Side-chain changes in an antibody Fv modelled against a DUF2188 domain-containing protein

The target was a DUF2188 domain-containing protein from Modestobacter: MAERHDIHVVPHDHEGWLVRRENQDEPIGNYATQAEAEEAGRTIAKEEKVELFVHSHTGQIRDRSTYGHDPRNIPG

The starting Fv, numbered sequentially along each chain, was: VH: EVQLVESGGGLVKPGGSLKLSCTASGFTFSLELMSWVRQTPEKRLEWVAFINGTGDDIYYPDTVKGRFTISRDNAENTLYLQMSSLKSEDTAIYYCARQYFSSFKYWGLGTTLTVSS VL: DIQMTQSPSSLSASLGGRVTITCKASQDVKLNLAWYQHKPGKGPRLLIHYISRLQPGIPSRFSGSGSGRDYSFSISNLEPEDVATYYCLQNEDLFSFGAGTKLELK

In silico complex, binder last:
Amino acid sequence: MAERHDIHVVPHDHEGWLVRRENQDEPIGNYATQAEAEEAGRTIAKEEKVELFVHSHTGQIRDRSTYGHDPRNIPG
Amino acid sequence: EVQLVESGGGLVKPGGSLKLSCTASGFTFSLELMSWVRQTPEKRLEWVAFINGTGDDIYYPDTVKGRFTISRDNAENTLYLQMSSLKSEDTAIYYCARQYFSSFKYWGLGTTLTVSS
Amino acid sequence: DIQMTQSPSSLSASLGGRVTITCKASQDVKLNLAWYQHKPGKGPRLLIHYISRLQPGIPSRFSGSGSGRDYSFSISNLEPEDVATYYCLQNEDLFSFGAGTKLELK
Repeated sequence: MAERHDIHVVPHDHEGWLVRRENQDEPIGNYATQAEAEEAGRTIAKEEKVELFVHSHTGQIRDRSTYGHDPRNIPG
Repeated sequence: EVQLVESGGGLVKPGGSLKLSCTASGFTFSLELMSWVRQTPEKRLEWVAFINGTGDDIYYPDTVKGRFTISRDNAENTLYLQMSSLKSEDTAIYYCARQYFSSFKYWGLGTTLTVSS
Repeated sequence: DIQMTQSPSSLSASLGGRVTITCKASQDVKLNLAWYQHKPGKGPRLLIHYISRLQPGIPSRFSGSGSGRDYSFSISNLEPEDVATYYCLQNEDLFSFGAGTKLELK
């Protein structure tokens, strides 16, 4: 696959959080807190050298951490 | 394959009520943020309701607040929109939309509501 | 509420040409800007999210750019299949769409 696979931390309910890979429908993991999901997502994003996006409870991008080196990406 | 199928549209008089349904398949429905979005006869797209996976976060724009109620039945993989006190301005094609991160990526084909005397 | 002012409301252009559509937001929408294509009888199709990130399967002749309150969407090498209505969406504060741009071929 040539497509970018950035990692996202997204809500599914008020206290449940998913780690998802962009362009992949199945979640990587389901966590009881945002902090746990973010830690898991960060580990994957660092290993795969992609970006980590953290979303609000309604899905807005709230935070962006860049672990890739491609200058064509949107600056974080 | 993600599929969303809306139903329940029809012709209603002003002041009337109607309930729309959207059946979902091809994904774990209870994990996903869902919305209703409508297209008016003037070809405007308007978001009208949001619900999170369990239904404990729900939002509406002021234009429909107090008249529309979004709900979901995760056991039946079904999203609902209960509409009451309908106005001619509510005439539209209503889409069920699944949020993909921050954007609506998956949509049904829509169901049409006409509010007319 | 964030309002999106989309221009122009309609466009007429030739096959193989290039068009640009703009959206101006009433507030900074940061990365939370997407572009949709809508054809009659179908649900809207997400083309671009996060300002400039193409969805899988969307041709590279579609592009998006912008920052702050000012955003642009362009189609190059226009094809007959591009006849549609195009919308921007902000999702920084819930959701609001631009009024749409109807693209027609000359």

All structures and binding effects described here were predicted by computation, and none was measured experimentally.

1. Light K30W in CDR-L1 and light E92D in CDR-L3 were together predicted to be beneficial, and the variant became the current lead. The lysine had made no lasting contact, whereas the broad tryptophan ring lay along target I61, R62, D63 and R64. At light 92, a backbone hydrogen bond shifted from target Q60 to R62, and the aspartate formed a salt bridge with that arginine. Either change could have supplied the gain.

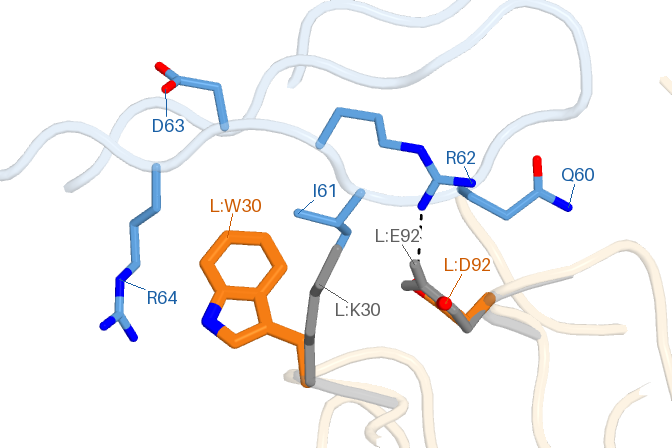
Light K30W and E92D beside target Q60 to R64, with old side chains in gray, new ones in orange and target residues in blue. Only one of the repeated predictions is pictured each time, with dashes for its possible hydrogen bonds; the description keeps to bonds found in a majority of the models.

2. Light I51V, in CDR-L2, ranked worse than the current lead. Neither side chain engaged the target, yet light W30 lost its contacts with target I61, R62 and D63. The isoleucine may have supported the neighbouring loops from within, although the contacts did not establish this.

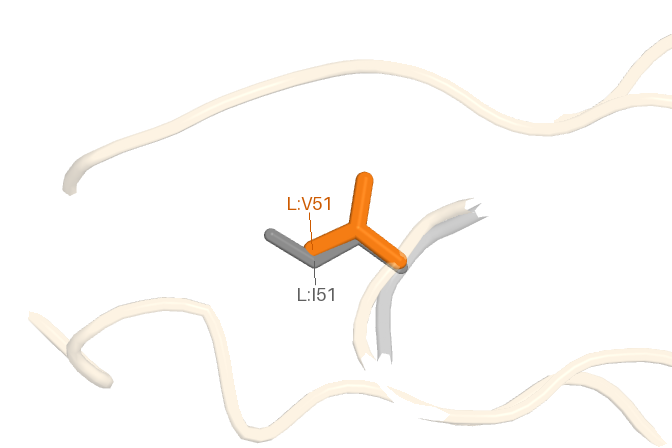
Light I51V, with no target residue near enough to be drawn.

3. Heavy F101K and Y106F, both in CDR-H3, were predicted to be highly deleterious. The phenylalanine at heavy 101 had rested against target H8, V10, R20 and E22, while heavy Y106 had only grazed target D25. The variant could not be placed reliably, so its contacts were unknown. Burying a charge near the valine and arginine was a plausible cause, but the lysine was not tested alone.

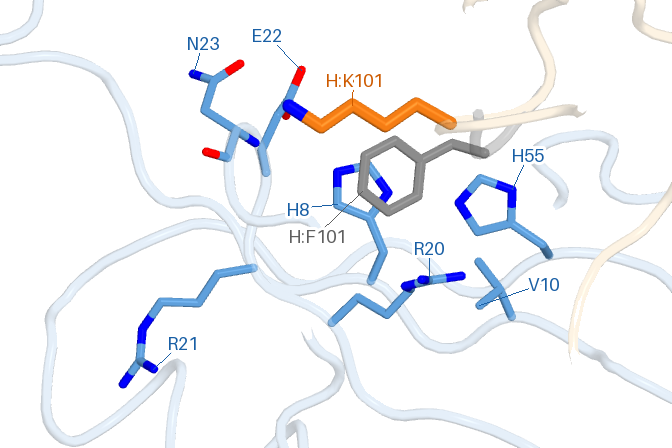
Heavy F101K, laid onto the earlier design's pose, with target H8, V10, R20 to N23 and H55.

4. Heavy D56L in CDR-H2, paired with light P56S in CDR-L2, was predicted to be neutral, and neither was retained. Leucine removed a negative charge from beside target D13 but gave up a hydrogen bond to the target H14 backbone. The serine only brushed target N23, against which the proline had sat. Relief of repulsion may have offset these losses.

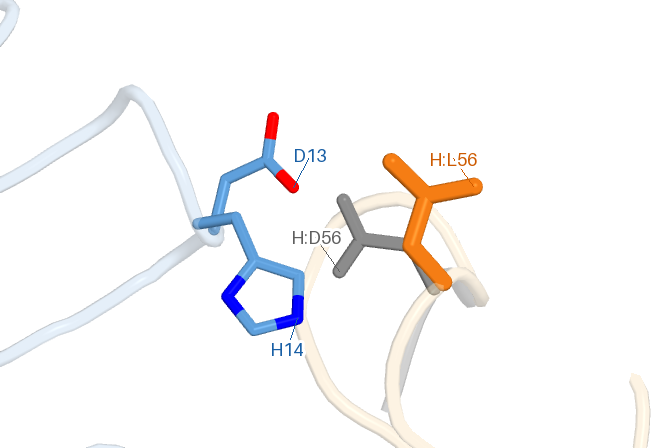
Heavy D56L beside target D13 and H14.

5. The variant carrying heavy N52W in CDR-H2 and light L54Q in CDR-L2 ranked far worse. The tryptophan traded the asparagine's contact with target D13 for P11, H12 and H57, while light 54 remained away from the target. Hydrogen bonds from heavy D56 and Q99 to the target backbone at H14 and T58, respectively, disappeared. The bulky ring may have displaced them, though the glutamine could also have contributed.

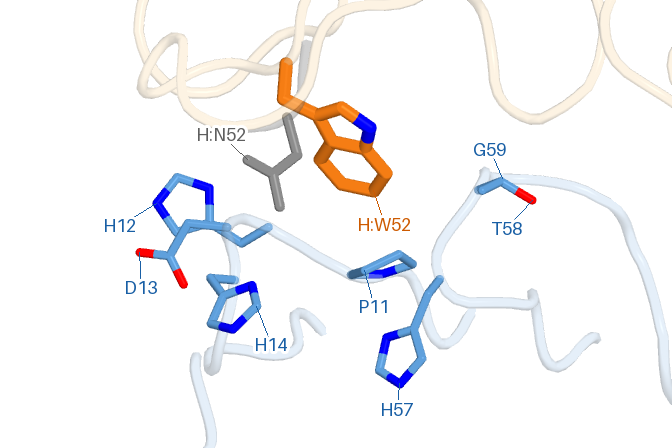
Heavy N52W among target P11 to H14 and H57 to G59.

6. Heavy F50N and G53S, both in CDR-H2, were predicted to be very harmful. The small, polar asparagine did not replace the phenylalanine's contact with target T58. The glycine had bonded backbone to backbone with target H12, and the serine instead hydrogen-bonded to both the backbone and the ring of that residue. Heavy L31 also left target H12 and L18, suggesting that the additional bonding came with a cost in nonpolar contact.

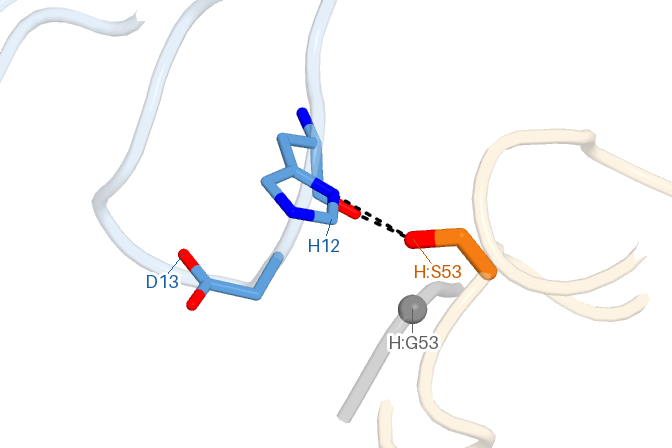
Heavy G53S next to target H12 and D13.

7. Combining heavy L33I in CDR-H1 with heavy F101Y ranked worse. The isoleucine sat against target P11, which the leucine had touched only lightly in that model. The tyrosine kept the phenylalanine's contacts, reached target H55 and hydrogen-bonded to the target backbone at R21 and N23. These apparent gains did not explain the decline.

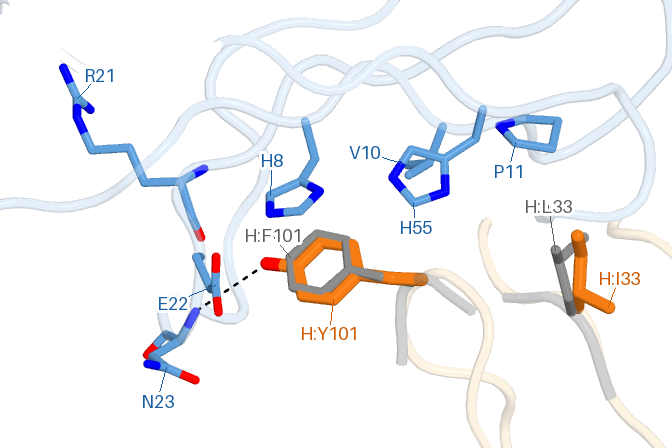
Heavy F101Y and L33I with target H8, V10, P11, R21 to N23 and H55.

8. Heavy G53S, this time with light L54F, was predicted to be deleterious. The serine again replaced the glycine's backbone pairing with bonds to the backbone and ring of target H12, and heavy L31 again lost target L18. Light 54 made no lasting contact before or after. Both serine variants had fared poorly, casting suspicion on that residue, but each carried a second change.

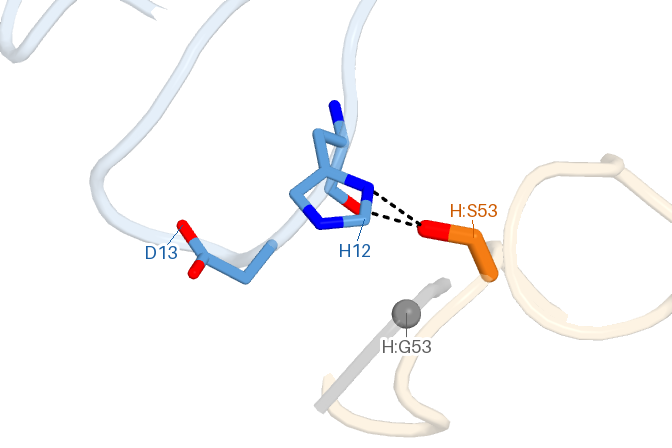
Heavy G53S with target H12 and D13.

9. Heavy D56S alone was predicted to be helpful and was carried forward into the current lead. Serine kept the hydrogen bond to the target H14 backbone and formed another with target D13, where the aspartate had placed like charges together. The leucine of variant 4 had also removed the charge but could not make these side-chain bonds, so a small, neutral hydrogen-bond donor appeared to suit the site.

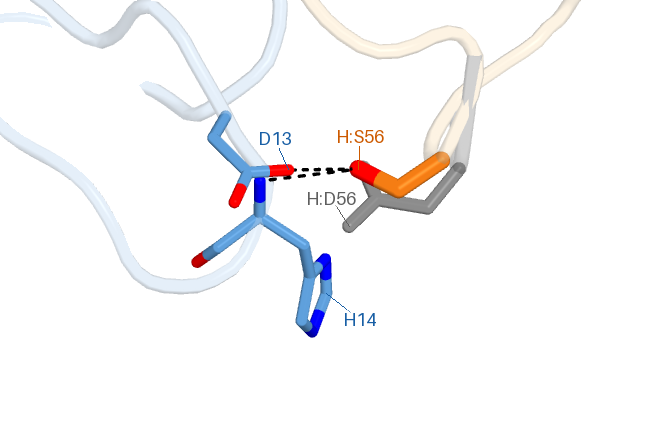
Heavy D56S beside target D13 and H14.

10. On its own, heavy L33M ranked worse. The longer, more flexible methionine contacted target T58 and G59 in place of P11. Heavy G53 lost its backbone bond to target H12, and heavy L31 lost target H12 and L18. Leucine therefore seemed to help seat this part of the heavy chain.

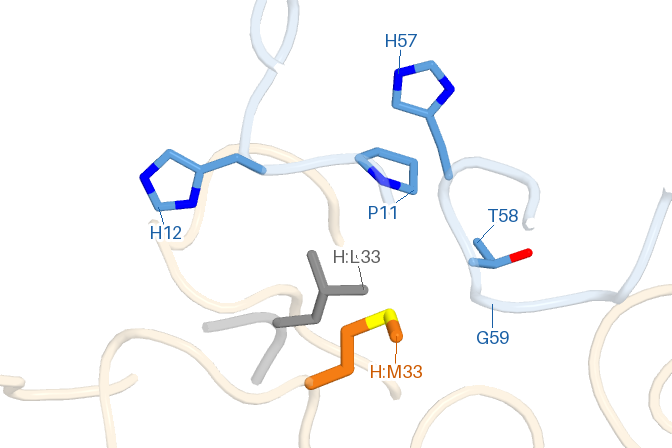
Heavy L33M between target P11 and H12 and target H57 to G59.

11. Light S52E, in CDR-L2, was predicted to be harmless but brought no gain, and it was not kept. Neither residue made a persistent contact with the target, which probably explained why the added charge mattered so little.

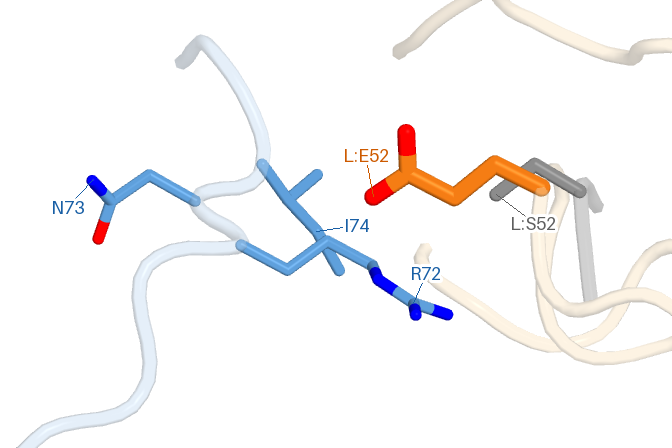
Light S52E with target R72, N73 and I74.

12. Heavy E32Y and L33M, adjacent in CDR-H1, were predicted to be strongly deleterious. The tyrosine lay against target R20 and hydrogen-bonded to it and to the target D25 backbone, but the glutamate's salt bridge to R20 was gone. Methionine again left target P11 for T58, and heavy G53 and S56 lost their bonds to target H12, D13 and H14. The decline exceeded that of L33M alone, suggesting that the charge pair was worth keeping.

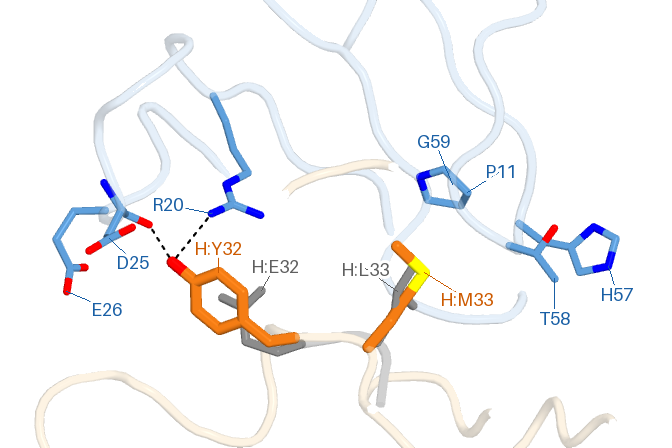
Heavy E32Y and L33M with target P11, R20, D25, E26 and H57 to G59.

13. Heavy G53P ranked about level with the current lead and was not adopted. Proline, which has no backbone amide hydrogen, replaced the glycine's bond to target H12 with ring contact. Heavy L31 moved from target H12 and L18 to R20 and P27. Neither original interaction was thus indispensable, and their loss alone could not account for the earlier declines.

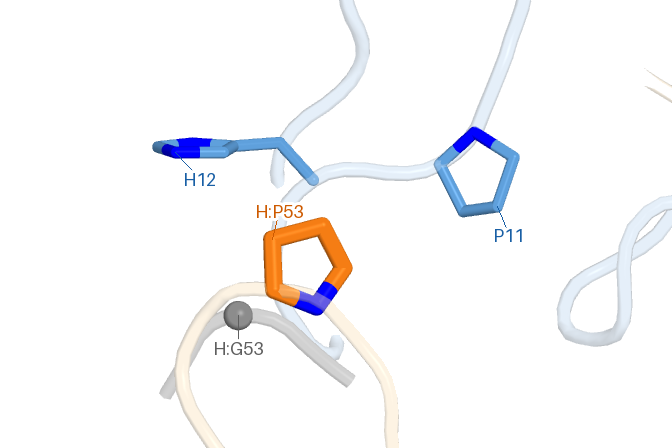
Heavy G53P against target P11 and H12.

14. With heavy Q99S in CDR-H3 and light N32H in CDR-L1, the design ranked much worse. The histidine preserved the asparagine's hydrogen bond to the target I61 backbone and lay against that residue. The shorter serine lost the glutamine's bond to the target T58 backbone, and light W30 lost target R62 and D63. Insufficient reach at heavy 99 and crowding at light 32 were both possible causes.

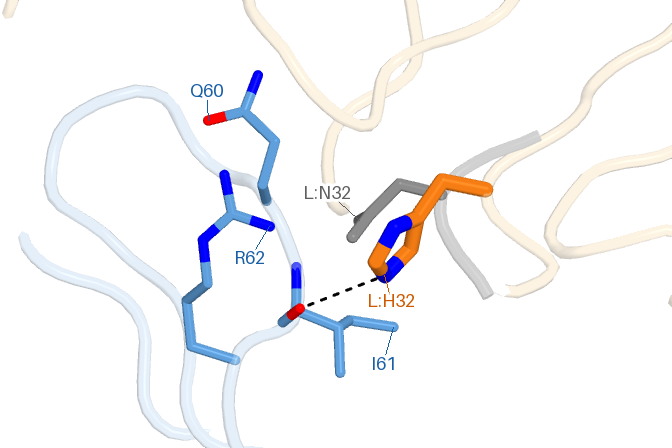
Light N32H beside target Q60, I61 and R62.

15. Heavy F101I was predicted to be neutral, and the phenylalanine stayed. The isoleucine retained target H8 and E22 but not V10 or R20, while light N91 gained a backbone hydrogen bond to target Q60. An aromatic ring appeared unnecessary here. Since the lysine and tyrosine variants had both declined, nonpolar character may have mattered more, although each had included another change.

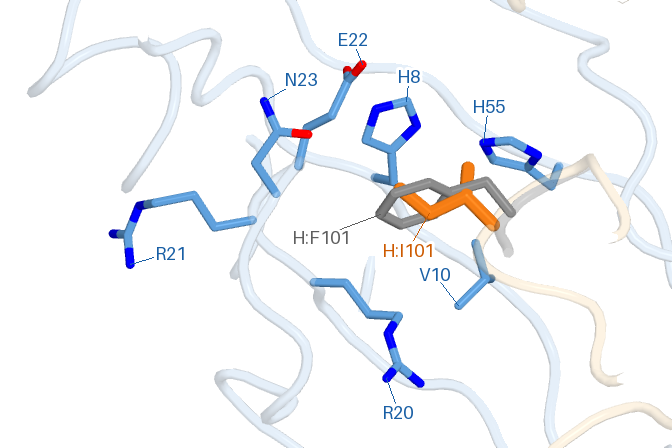
Heavy F101I with target H8, V10, R20 to N23 and H55.

16. The single change heavy L33S was predicted to be severely harmful. Serine lost the leucine's contact with target P11 and found no substitute. As with methionine, heavy L31 and G53 disengaged from target H12. Together with the isoleucine and methionine variants, this suggested a need for both the hydrophobic bulk and the shape of leucine.

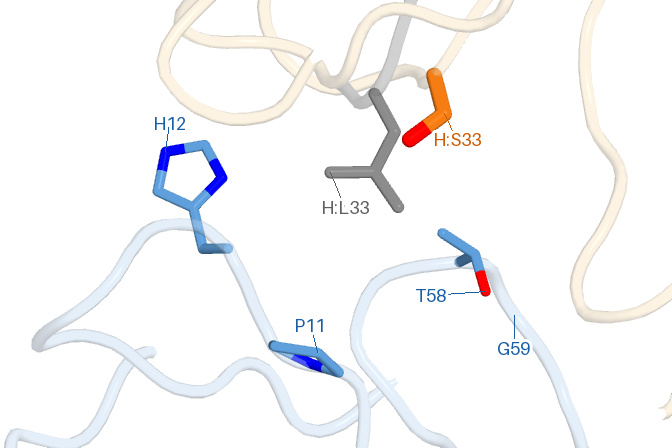
Heavy L33S with target P11, H12, T58 and G59.

17. Heavy Y59L in CDR-H2 and light Y50S in CDR-L2 ranked better together, and both entered the current lead. The leucine maintained the tyrosine's contact with target T58. The serine gave up a hydrogen bond and ring contact with target H8 and only skimmed target I61. Elsewhere, heavy L33 contacted target H12, heavy Y100 hydrogen-bonded to the target N23 side chain, and heavy F101 reached target H55. Smaller residues may have allowed closer seating, but neither change was isolated.

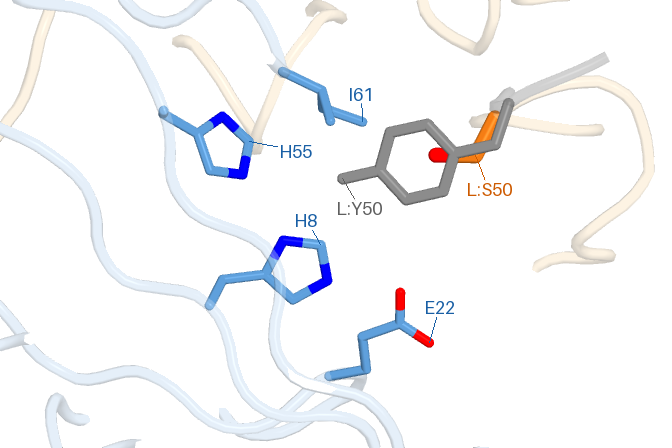
Light Y50S with target H8, E22, H55 and I61.

Variant 17 was the best design overall. It carried heavy D56S and Y59L with light K30W, Y50S and E92D, ranked far better than the starting Fv, and had a confidently predicted interface.

Its sequence was: VH: EVQLVESGGGLVKPGGSLKLSCTASGFTFSLELMSWVRQTPEKRLEWVAFINGTGSDILYPDTVKGRFTISRDNAENTLYLQMSSLKSEDTAIYYCARQYFSSFKYWGLGTTLTVSS VL: DIQMTQSPSSLSASLGGRVTITCKASQDVWLNLAWYQHKPGKGPRLLIHSISRLQPGIPSRFSGSGSGRDYSFSISNLEPEDVATYYCLQNDDLFSFGAGTKLELK

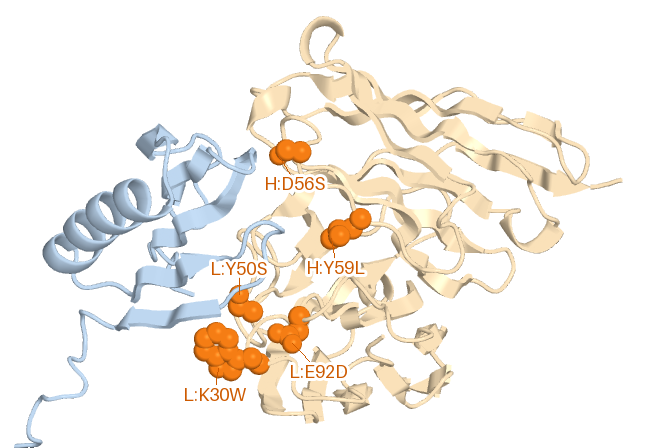
The final complex, with the target in pale blue, the binder in pale orange and side chains differing from the start as orange spheres.

For this target, the predictions favored nonpolar contact supported by well-placed polar groups. In the heavy chain, they favored leucine at 33 against target P11 and H12, phenylalanine or isoleucine at 101 near target H8, and serine at 56 bonding to target D13 and H14. Evidence from paired changes also supported heavy E32 opposite target R20, heavy F50 and L59 against target T58, and heavy Q99 reaching its backbone.

In the light chain, they favored W30 along target I61 to R64 together with D92 paired to target R62, and a small residue at 50 alongside heavy L59. Light R53 bridged target D6, E22 and E51, and heavy R98 bridged target D25, but neither was varied.

The predictions argued against an acid at heavy 56, methionine or serine at heavy 33, and valine at light 51, despite its distance from the target. Less conclusively, they disfavored lysine or tyrosine at heavy 101, tryptophan at heavy 52 and serine at heavy 53. Added hydrogen bonds alone did not ensure stronger predicted binding.